The target was a STAS domain-containing protein from Streptomycetaceae.

Target sequence: MAERPRTAPGCLTVDVTIGTDVAKIELSGEVDLDTLPQFEEAVRHVLLAHARIVIVDAKNLTFCDCASLGGLLRAKKRITEAPATFHLADPSHALLRLADLTRTRGALGLSPQLPTARTKPAPLNDGEPVGVAP

Starting minibinder: MRRQMLAFARRVARRLPGLRVRIEITPRKRPDGDLTTANLAIFNEADGSYAAFVVQLHSDGRIYLADMDGNVRAFRTLRDVERAIVRLMQ

Computed backbone of the complex, before any changes:
């Protein structure tokens, strides 16, 4: 029985499960510049074990930043080049907000964002005036 | 912080016409003190490509530039970031 670690600044827990063809990397806590190497080590481990499908479970990921987004994209590239299948499962709200900000849902293999049913879609202005130029 | 990031975006747009920007400011409540993070996503083209760069400014003064290949660089000032973006986009 494993207790889920408490969230703390700069703290990341990475749990790896390796089956016959499928490996799962579960991320809990915060992924940032300081903790990203723990994730990258887990990716290396599952690829050395010849996993054919790598699932990254982000359900308990409470914070991510630009470093973590880059790390996820790099991991996807390495996994597909091995070759193996990359799947990002159960992305947290923190990950989804950053992916939406950067339009990287597709690159991460996530479902396209659906329009909000309760409000009309915003104009083309996503927080900045359209045509930001001098 | 918002004014600072918008001024930065205008300078980049003047140097590199055709860039689009999106900004999000996220307050973060943390046990060791509050931290506010501003993310500015910079797009090379408006046609649905994902961001070429993300500029991140934290309320504690940290400034990062990230690309979508996983490279992250720390900077002391937003003007240094501006120069780096211009060089990369040549």
């Amino acid at each position: 029985m494993a207790e889920r670690p408490r969230t703390a600044p700069g703290c990341l827990t990475v749990d790896v499960t390796i089956g016959t063809d499928v490996a799962k990397i579960e991320l809990s806590g915060e992924v940032d510049l300081d903790t990203l190497p723990q994730f990258e080590e887990a990716v290396r481990h599952v690829l050395l074990a010849h996993a054919r499908i790598v699932i990254v479970d982000a359900k308990n990921l409470t914070f991510c930043d630009c470093a973590s987004l880059g790390g996820l994209l790099r991991a996807k590239k390495r996994i597909t080049e091995a070759p193996a299948t990359f799947h990002l499962a159960d992305p947290s709200h923190a990950l989804l907000r950053l992916a939406d900000l950067t339009r990287t849902r597709g690159a991460l293999g996530l479902s396209p964002q659906l329009p909000t049913a309760r409000t009309k879609p915003a104009p083309l202005n996503d927080g900045e005036p359209v045509g930001v130029a001098p | 912080m918002r004014r600072q990031m918008l001024a930065f975006a205008r300078r980049v747009a003047r140097r590199l016409p055709g860039l689009r920007v999106r900004i999000e400011i996220t307050p973060r409540k943390r046990p060791d003190g509050d931290l506010t993070t501003a993310n500015l996503a910079i797009f090379n083209e408006a046609d649905g490509s994902y961001a070429a760069f993300v500029v991140q400014l934290h309320s504690d003064g940290r400034i990062y530039l990230a690309d979508m290949d996983g490279n992250v660089r720390a900077f002391r000032t937003l003007r240094d970031v501006e120069r780096a973006i211009v060089r990369l986009m040549q």

All structures and binding effects here are predictions, obtained by scoring modelled interfaces rather than by measurement.

The first trial was L6R+N71Q. Binder L6, in the first helix, had no steady target contact, and N71, on strand 5, only grazed target R74. Predicted binding was unchanged, leaving the starting design as the current lead. R6 found no partner and Q71 still only grazed R74, so the interface apparently gained nothing.

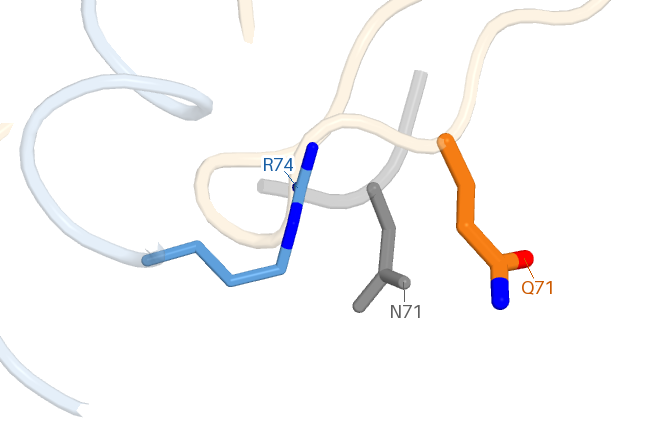
N71Q beside target R74, with the old side chain gray, the new one orange and target residues blue. In every panel, a dashed line is a polar contact in that particular model; the text goes by what most predictions agree on, which may be fewer bonds.

Next came N39V+G70Q. Binder N39, on strand 2, lightly touched target L98 and L101, while binder G70, on strand 5, hydrogen-bonded through its backbone to target R74. The pair was predicted to be tolerated but was not kept. V39 packed against L101 and Q70 lost the hydrogen bond, so a gain and a loss may have cancelled.

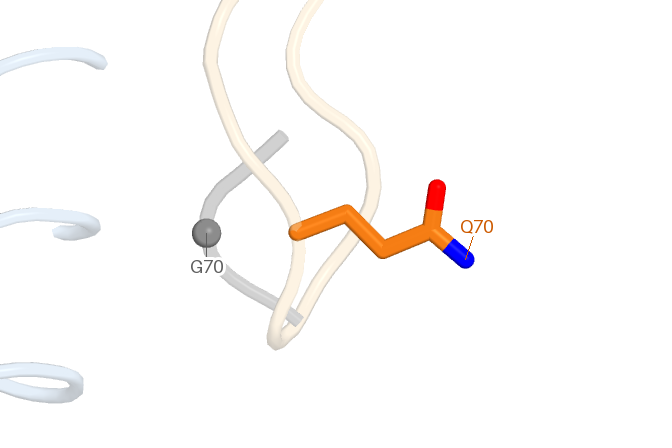
G70Q, with the old binder overlaid on the new pose.

In R2Q+R22S, binder R2 was a helix residue without steady contacts. R22, on strand 1, hydrogen-bonded to the backbone of target D100, rested on L101 and lay near the like-charged R103. Predicted binding was unchanged, and the current lead stood. S22 only brushed L101, while binder R62 gained a salt bridge to target D34. Relief from repulsion may have offset the lost contacts.

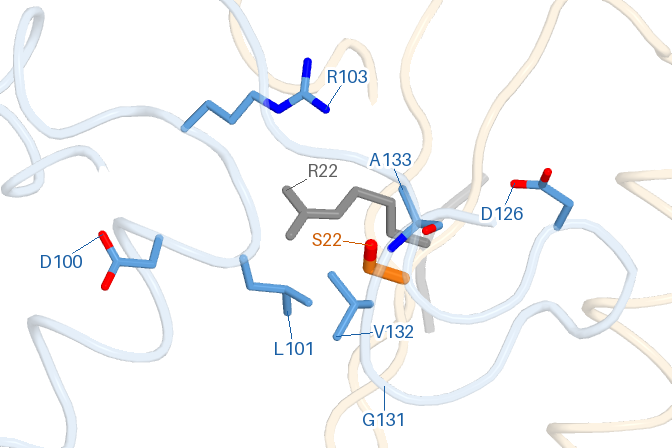
R22S with nearby target residues, including D100, L101 and R103.

R14A+G48P changed another helix residue with no steady partner, along with a loop glycine that skimmed target R103. Predicted binding was improved, and this became the current lead. The pose shifted, P48's backbone hydrogen-bonded to R103, and binder Q56 bonded to the backbone of target C66. Proline may have stiffened the loop in a useful shape, though neither replacement was tested alone.

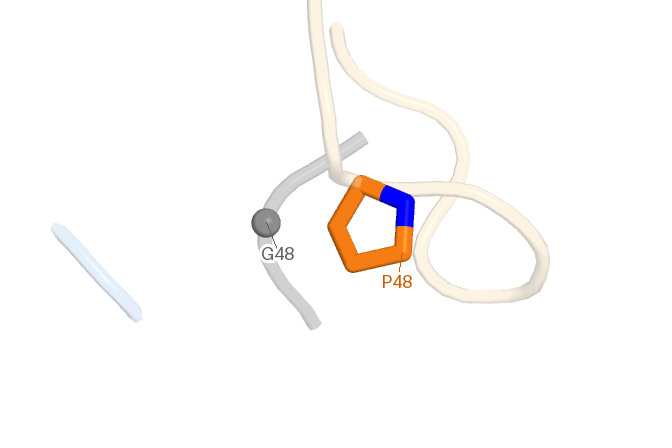
G48P, with the old binder overlaid on the new pose.

F43I+A51E followed. Binder F43, on strand 2, lay against target T102 and R103, and loop residue A51 both touched T102 and shared a backbone-to-backbone hydrogen bond with it. The variant was far inferior by the score and was dropped. It could not be placed reliably on the target, so no new contacts could be read. A larger, charged residue may have fitted poorly at 51, or the aromatic ring at 43 may have been missed.

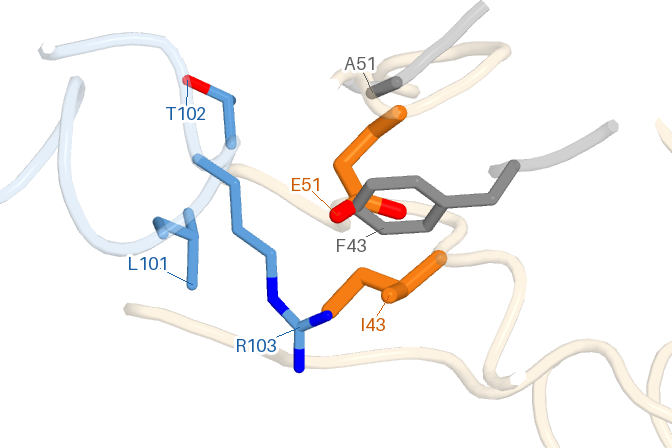
F43I+A51E with target L101, T102 and R103.

Y50Q+Q56E altered a loop tyrosine resting on target R103 and a strand 3 glutamine that touched target D65 and C66 and bonded to the latter's backbone. The pair was predicted to improve binding, and both were carried forward. In a shifted pose, Q50 met target T104, while E56 kept the glutamine's contacts despite placing a negative charge near D65. These contacts do not readily explain the gain.

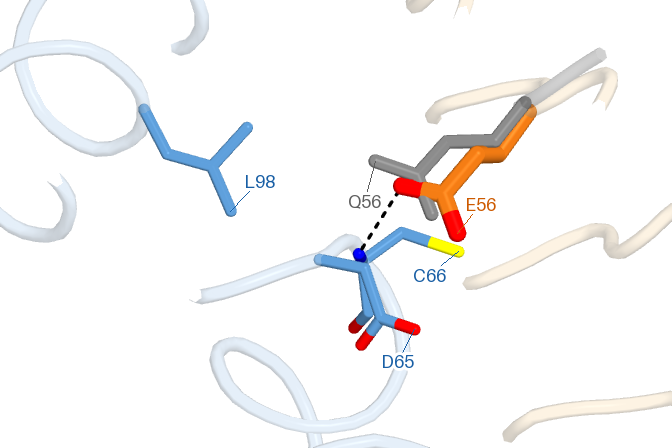
Q56E with target D65, C66 and L98.

F43I+H58K revisited the phenylalanine lying on target T102 and R103, together with a strand 3 histidine that grazed target D65. Predicted binding was unchanged, and neither was kept. K58 formed a salt bridge with D65, but I43 touched only R103, and packing on target T102 and C66 thinned elsewhere. Since isoleucine was acceptable here, A51E became the likelier cause of the earlier loss.

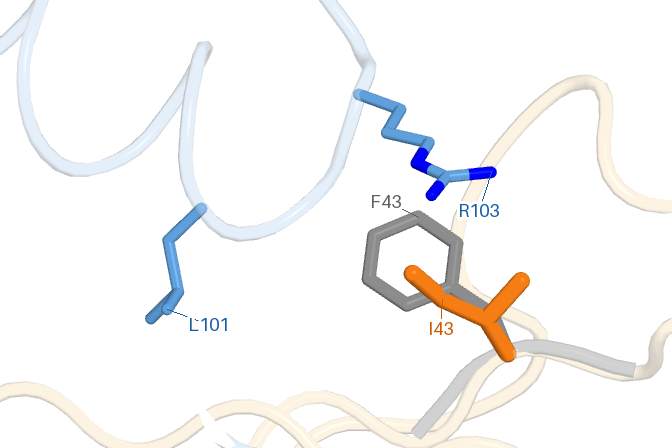
F43I with target L101 and R103, the old binder overlaid on the new pose.

Before R22E+M68R, binder R22 bonded to the backbones of target D100 and L101 and still sat near R103, while loop residue M68 lay against target L69, L73 and T104. The variant was superior by the score and became the current lead. The pose moved, E22 formed a salt bridge with R103, and R68 only brushed L73. Turning repulsion into attraction is a plausible reason, consistent with the lack of gain when position 22 held a neutral serine.

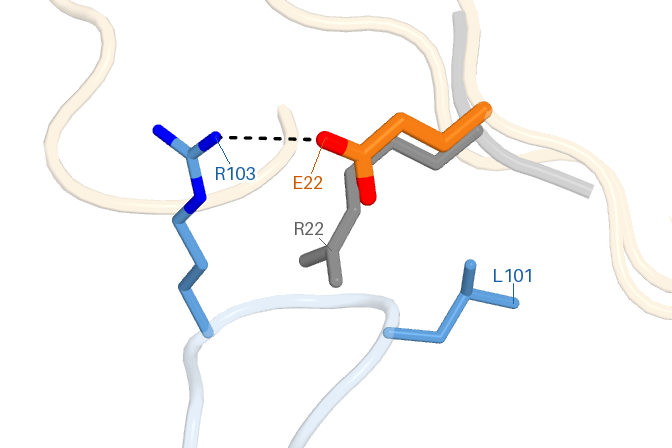
R22E with target L101 and R103, the old binder overlaid on the new pose.

E24D+P31A involved a strand 1 glutamate that paired with target R97 and touched L101, and a loop proline that skimmed target E30. It was predicted to be advantageous, and both replacements joined the current lead. D24 kept the glutamate's contacts, and A31's backbone hydrogen-bonded to E30. Binder T26 also gained a hydrogen bond to R97, and binder R30 a salt bridge to target D32. Alanine has the backbone NH that proline lacks, and the shorter acid may have drawn R97 closer.

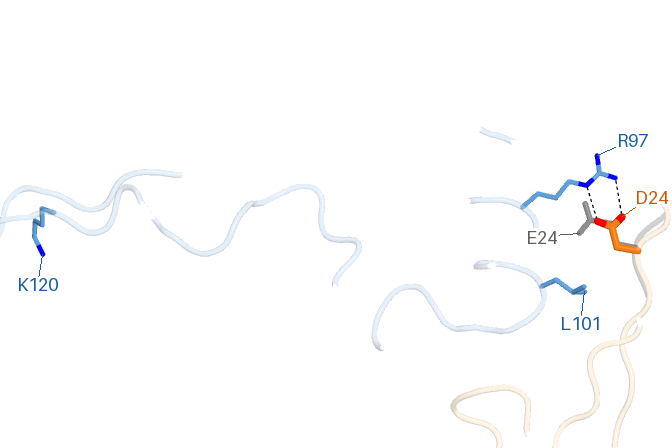
E24D with target R97, L101 and K120.

F8L+R68M changed a helix residue with no steady target contact and the loop arginine that brushed target L73. Predicted binding was reduced, so the pair was discarded. M68 packed against target L73, T102 and T104, but binder T26 lost its bond to R97 and binder V72 its contact with C66. Those losses may have mattered, or F8 may have supported the binder's own fold.

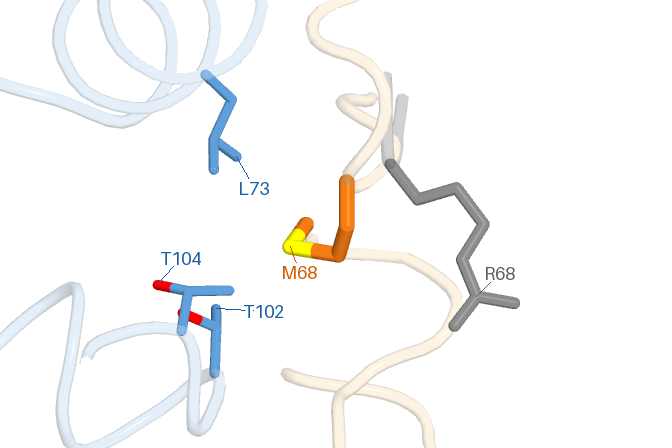
R68M with target L73, T102 and T104.

In D24T+A51K, the old aspartate paired with target R97 and touched L101, and the old alanine held the backbone bond to target T102. The pair was predicted to be severely damaging and was not kept. In the shifted pose, T24 hardly reached either partner, K51 had no steady contact, and binder E22 lost its bridge to R103. Losing the backbone bond and the salt bridges together probably explains the size of the drop.

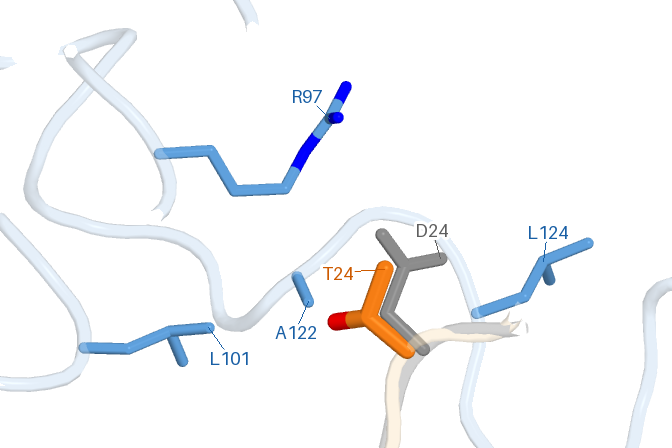
D24T with target residues including R97 and L101, the old binder overlaid on the new pose.

V54L+R68M took a strand 3 valine resting on target T102 and, again, the arginine at the edge of target L73. Predicted binding was unchanged, as was the current lead. L54 additionally reached target C66 and M68 touched L73, T102 and T104, while binder V72 lost C66. The extra packing apparently offered little, and the result hinted that F8L had contributed to the earlier decline.

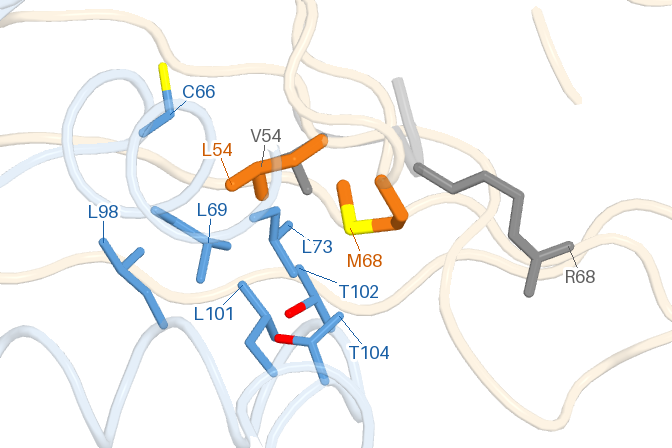
V54L+R68M with target residues including C66, L73, T102 and T104.

Then came T26D+V72Y. Binder T26, on strand 1, hydrogen-bonded to target R97, and V72, on strand 5, nestled against target L33, C66 and A67. Predicted binding was greatly reduced, and the variant was set aside. D26 touched R97 without a hydrogen bond or salt bridge, and both Y72 and binder Y64 were out of contact with C66. Tyrosine may have been too bulky, though either replacement could be responsible.

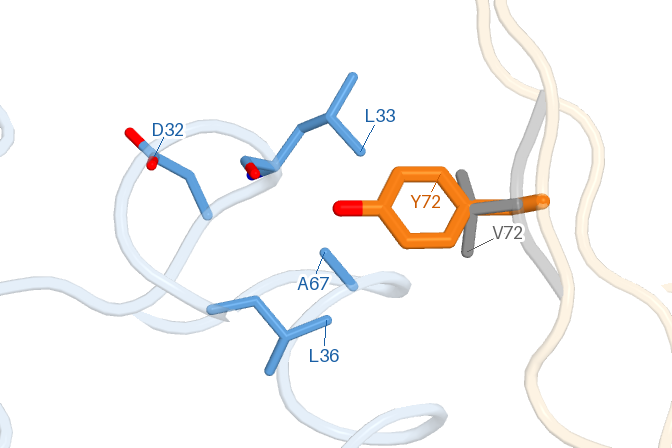
V72Y with target D32, L33, L36 and A67, the old binder overlaid on the new pose.

Q50M+G70Q replaced the loop glutamine touching target T104 and the glycine whose backbone bonded to target R74. It was far inferior by the score and went no further. The pose shifted, yet both contacts survived, and Q70 added packing on target G70, L73 and R74. The contacts leave this unexplained, particularly as G70Q had been tolerated in an earlier design.

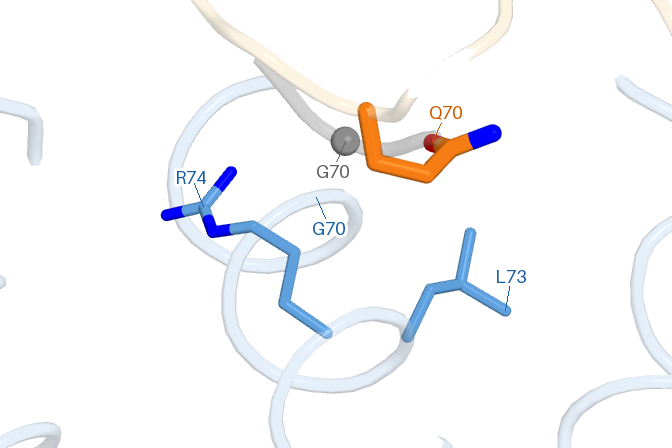
Binder G70Q with target G70, L73 and R74, the old binder overlaid on the new pose.

For R20D+N71Y, binder R20, on strand 1, had no steady partner in the current lead, and N71 still grazed target R74. The pair was predicted to be tolerated but was not adopted. D20 made no steady contact, and Y71 lay against R74, an interaction perhaps too peripheral to matter.

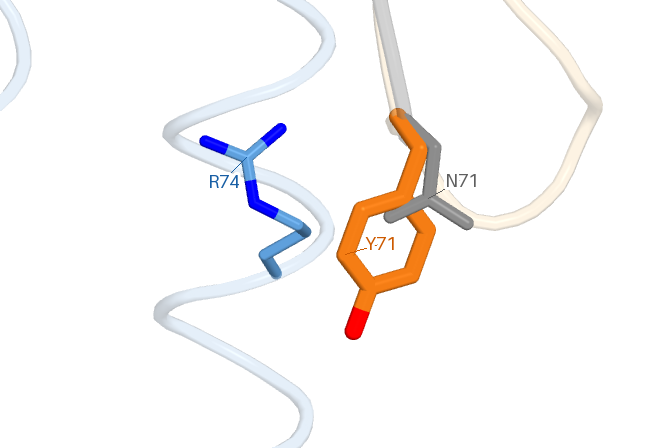
N71Y with target R74, the old binder overlaid on the new pose.

E56Q+H58R changed strand 3, where binder E56 touched target D65 and bonded to the backbone of C66, and H58 skimmed target F63 and D65. It was predicted to impair binding and was dropped. R58 formed salt bridges with target D32 and D65, but Q56 lost the backbone bond, binder R30 its bridge to D32, and binder A31 its bond to E30. The new arginine may have competed with an existing network.

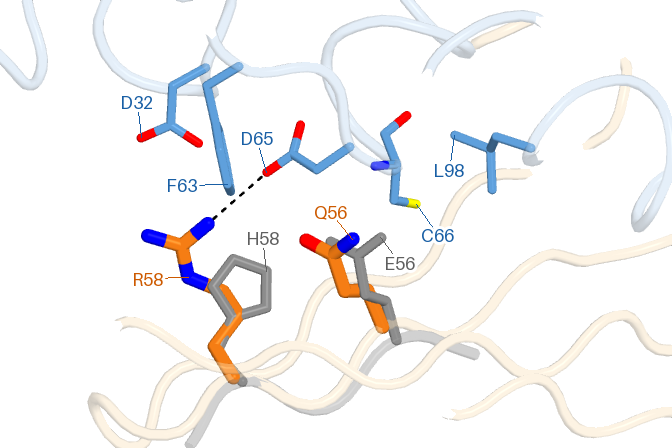
E56Q+H58R with target residues including D32, F63, D65 and C66.

R10E+S49A combined a helix position lacking steady contacts with a loop serine that lightly touched target R103. Predicted binding was unchanged, and the current lead stayed. E10 found no partner and A49 touched R103 just as lightly, suggesting that neither side chain contributed much.

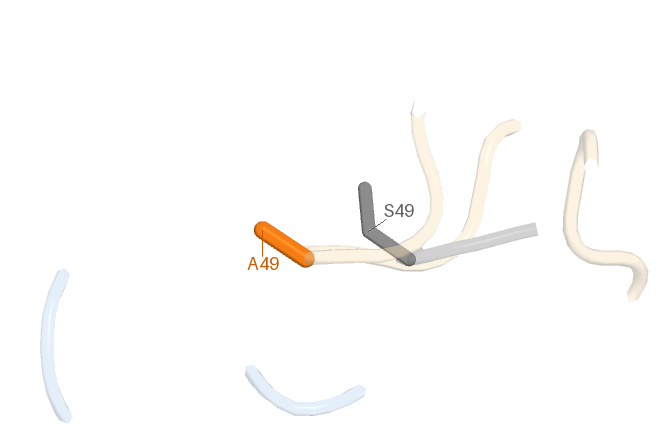
S49A in close-up.

S49A+V72M paired the same serine near target R103 with the valine seated on target L33, C66 and A67. The variant was inferior by the score and was not kept. M72 held C66 and A67 but lost L33, and binder Y64 lost C66. With S49A just tolerated, the likelier cause was a long, flexible methionine fitting less well than compact valine.

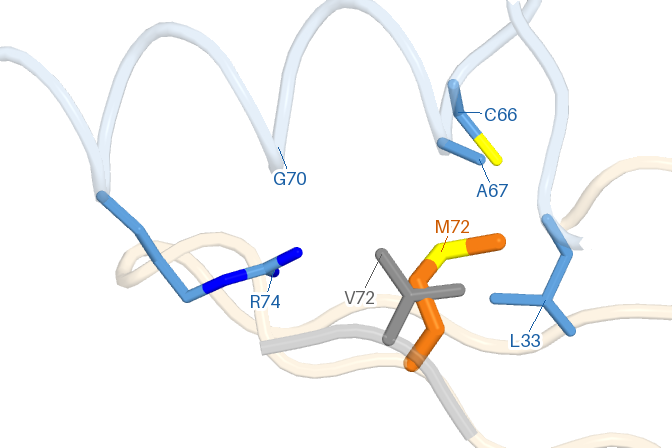
V72M with target residues including L33, C66 and A67.

R62S+A66R altered strand 4, where binder R62 had no steady contact and A66 just reached target C66. It was predicted to impair binding greatly and was discarded. S62 remained without a partner, while R66 pressed against target C66, L69 and G70, and binder V72 lost C66. A large, charged side chain probably suited this close, largely nonpolar surface poorly.

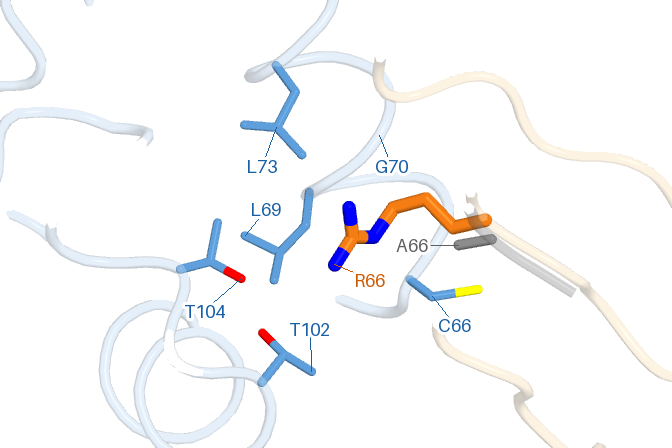
A66R with target residues including C66, L69 and G70.

The best design overall carried R14A+R22E+E24D+P31A+G48P+Y50Q+Q56E+M68R. It was far superior to the start by the score, and its interface was predicted with confidence.

Final sequence: MRRQMLAFARRVAARLPGLRVEIDITPRKRADGDLTTANLAIFNEADPSQAAFVVELHSDGRIYLADRDGNVRAFRTLRDVERAIVRLMQ

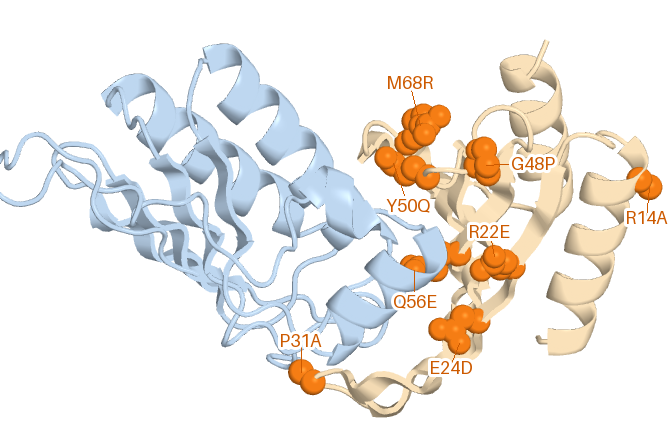
The final complex, with the target pale blue, the binder pale orange and side chains that differ from the start as orange spheres.

The predictions favor a binder that complements this target's charged patches. Acids at binder positions 22 and 24 met target R103 and R97, supported by a hydrogen-bonding threonine at 26, while binder R30 met target E30 and D32. They also favor hydrogen bonds involving the backbone: binder A51 to target T102, P48 to R103, A31 to E30, and E56 to C66. Around these, binder F43 and V54 packed on target T102, and binder Y64 and a compact V72 covered target L33 and C66.

Because replacements came in pairs, preferences at single positions remain inferences. The predictions argue against long, charged side chains in place of binder A51 or A66, against larger residues at 72, and against giving up the bonds to target R97. Added packing or salt bridges were not enough in themselves, especially when established contacts were lost in exchange.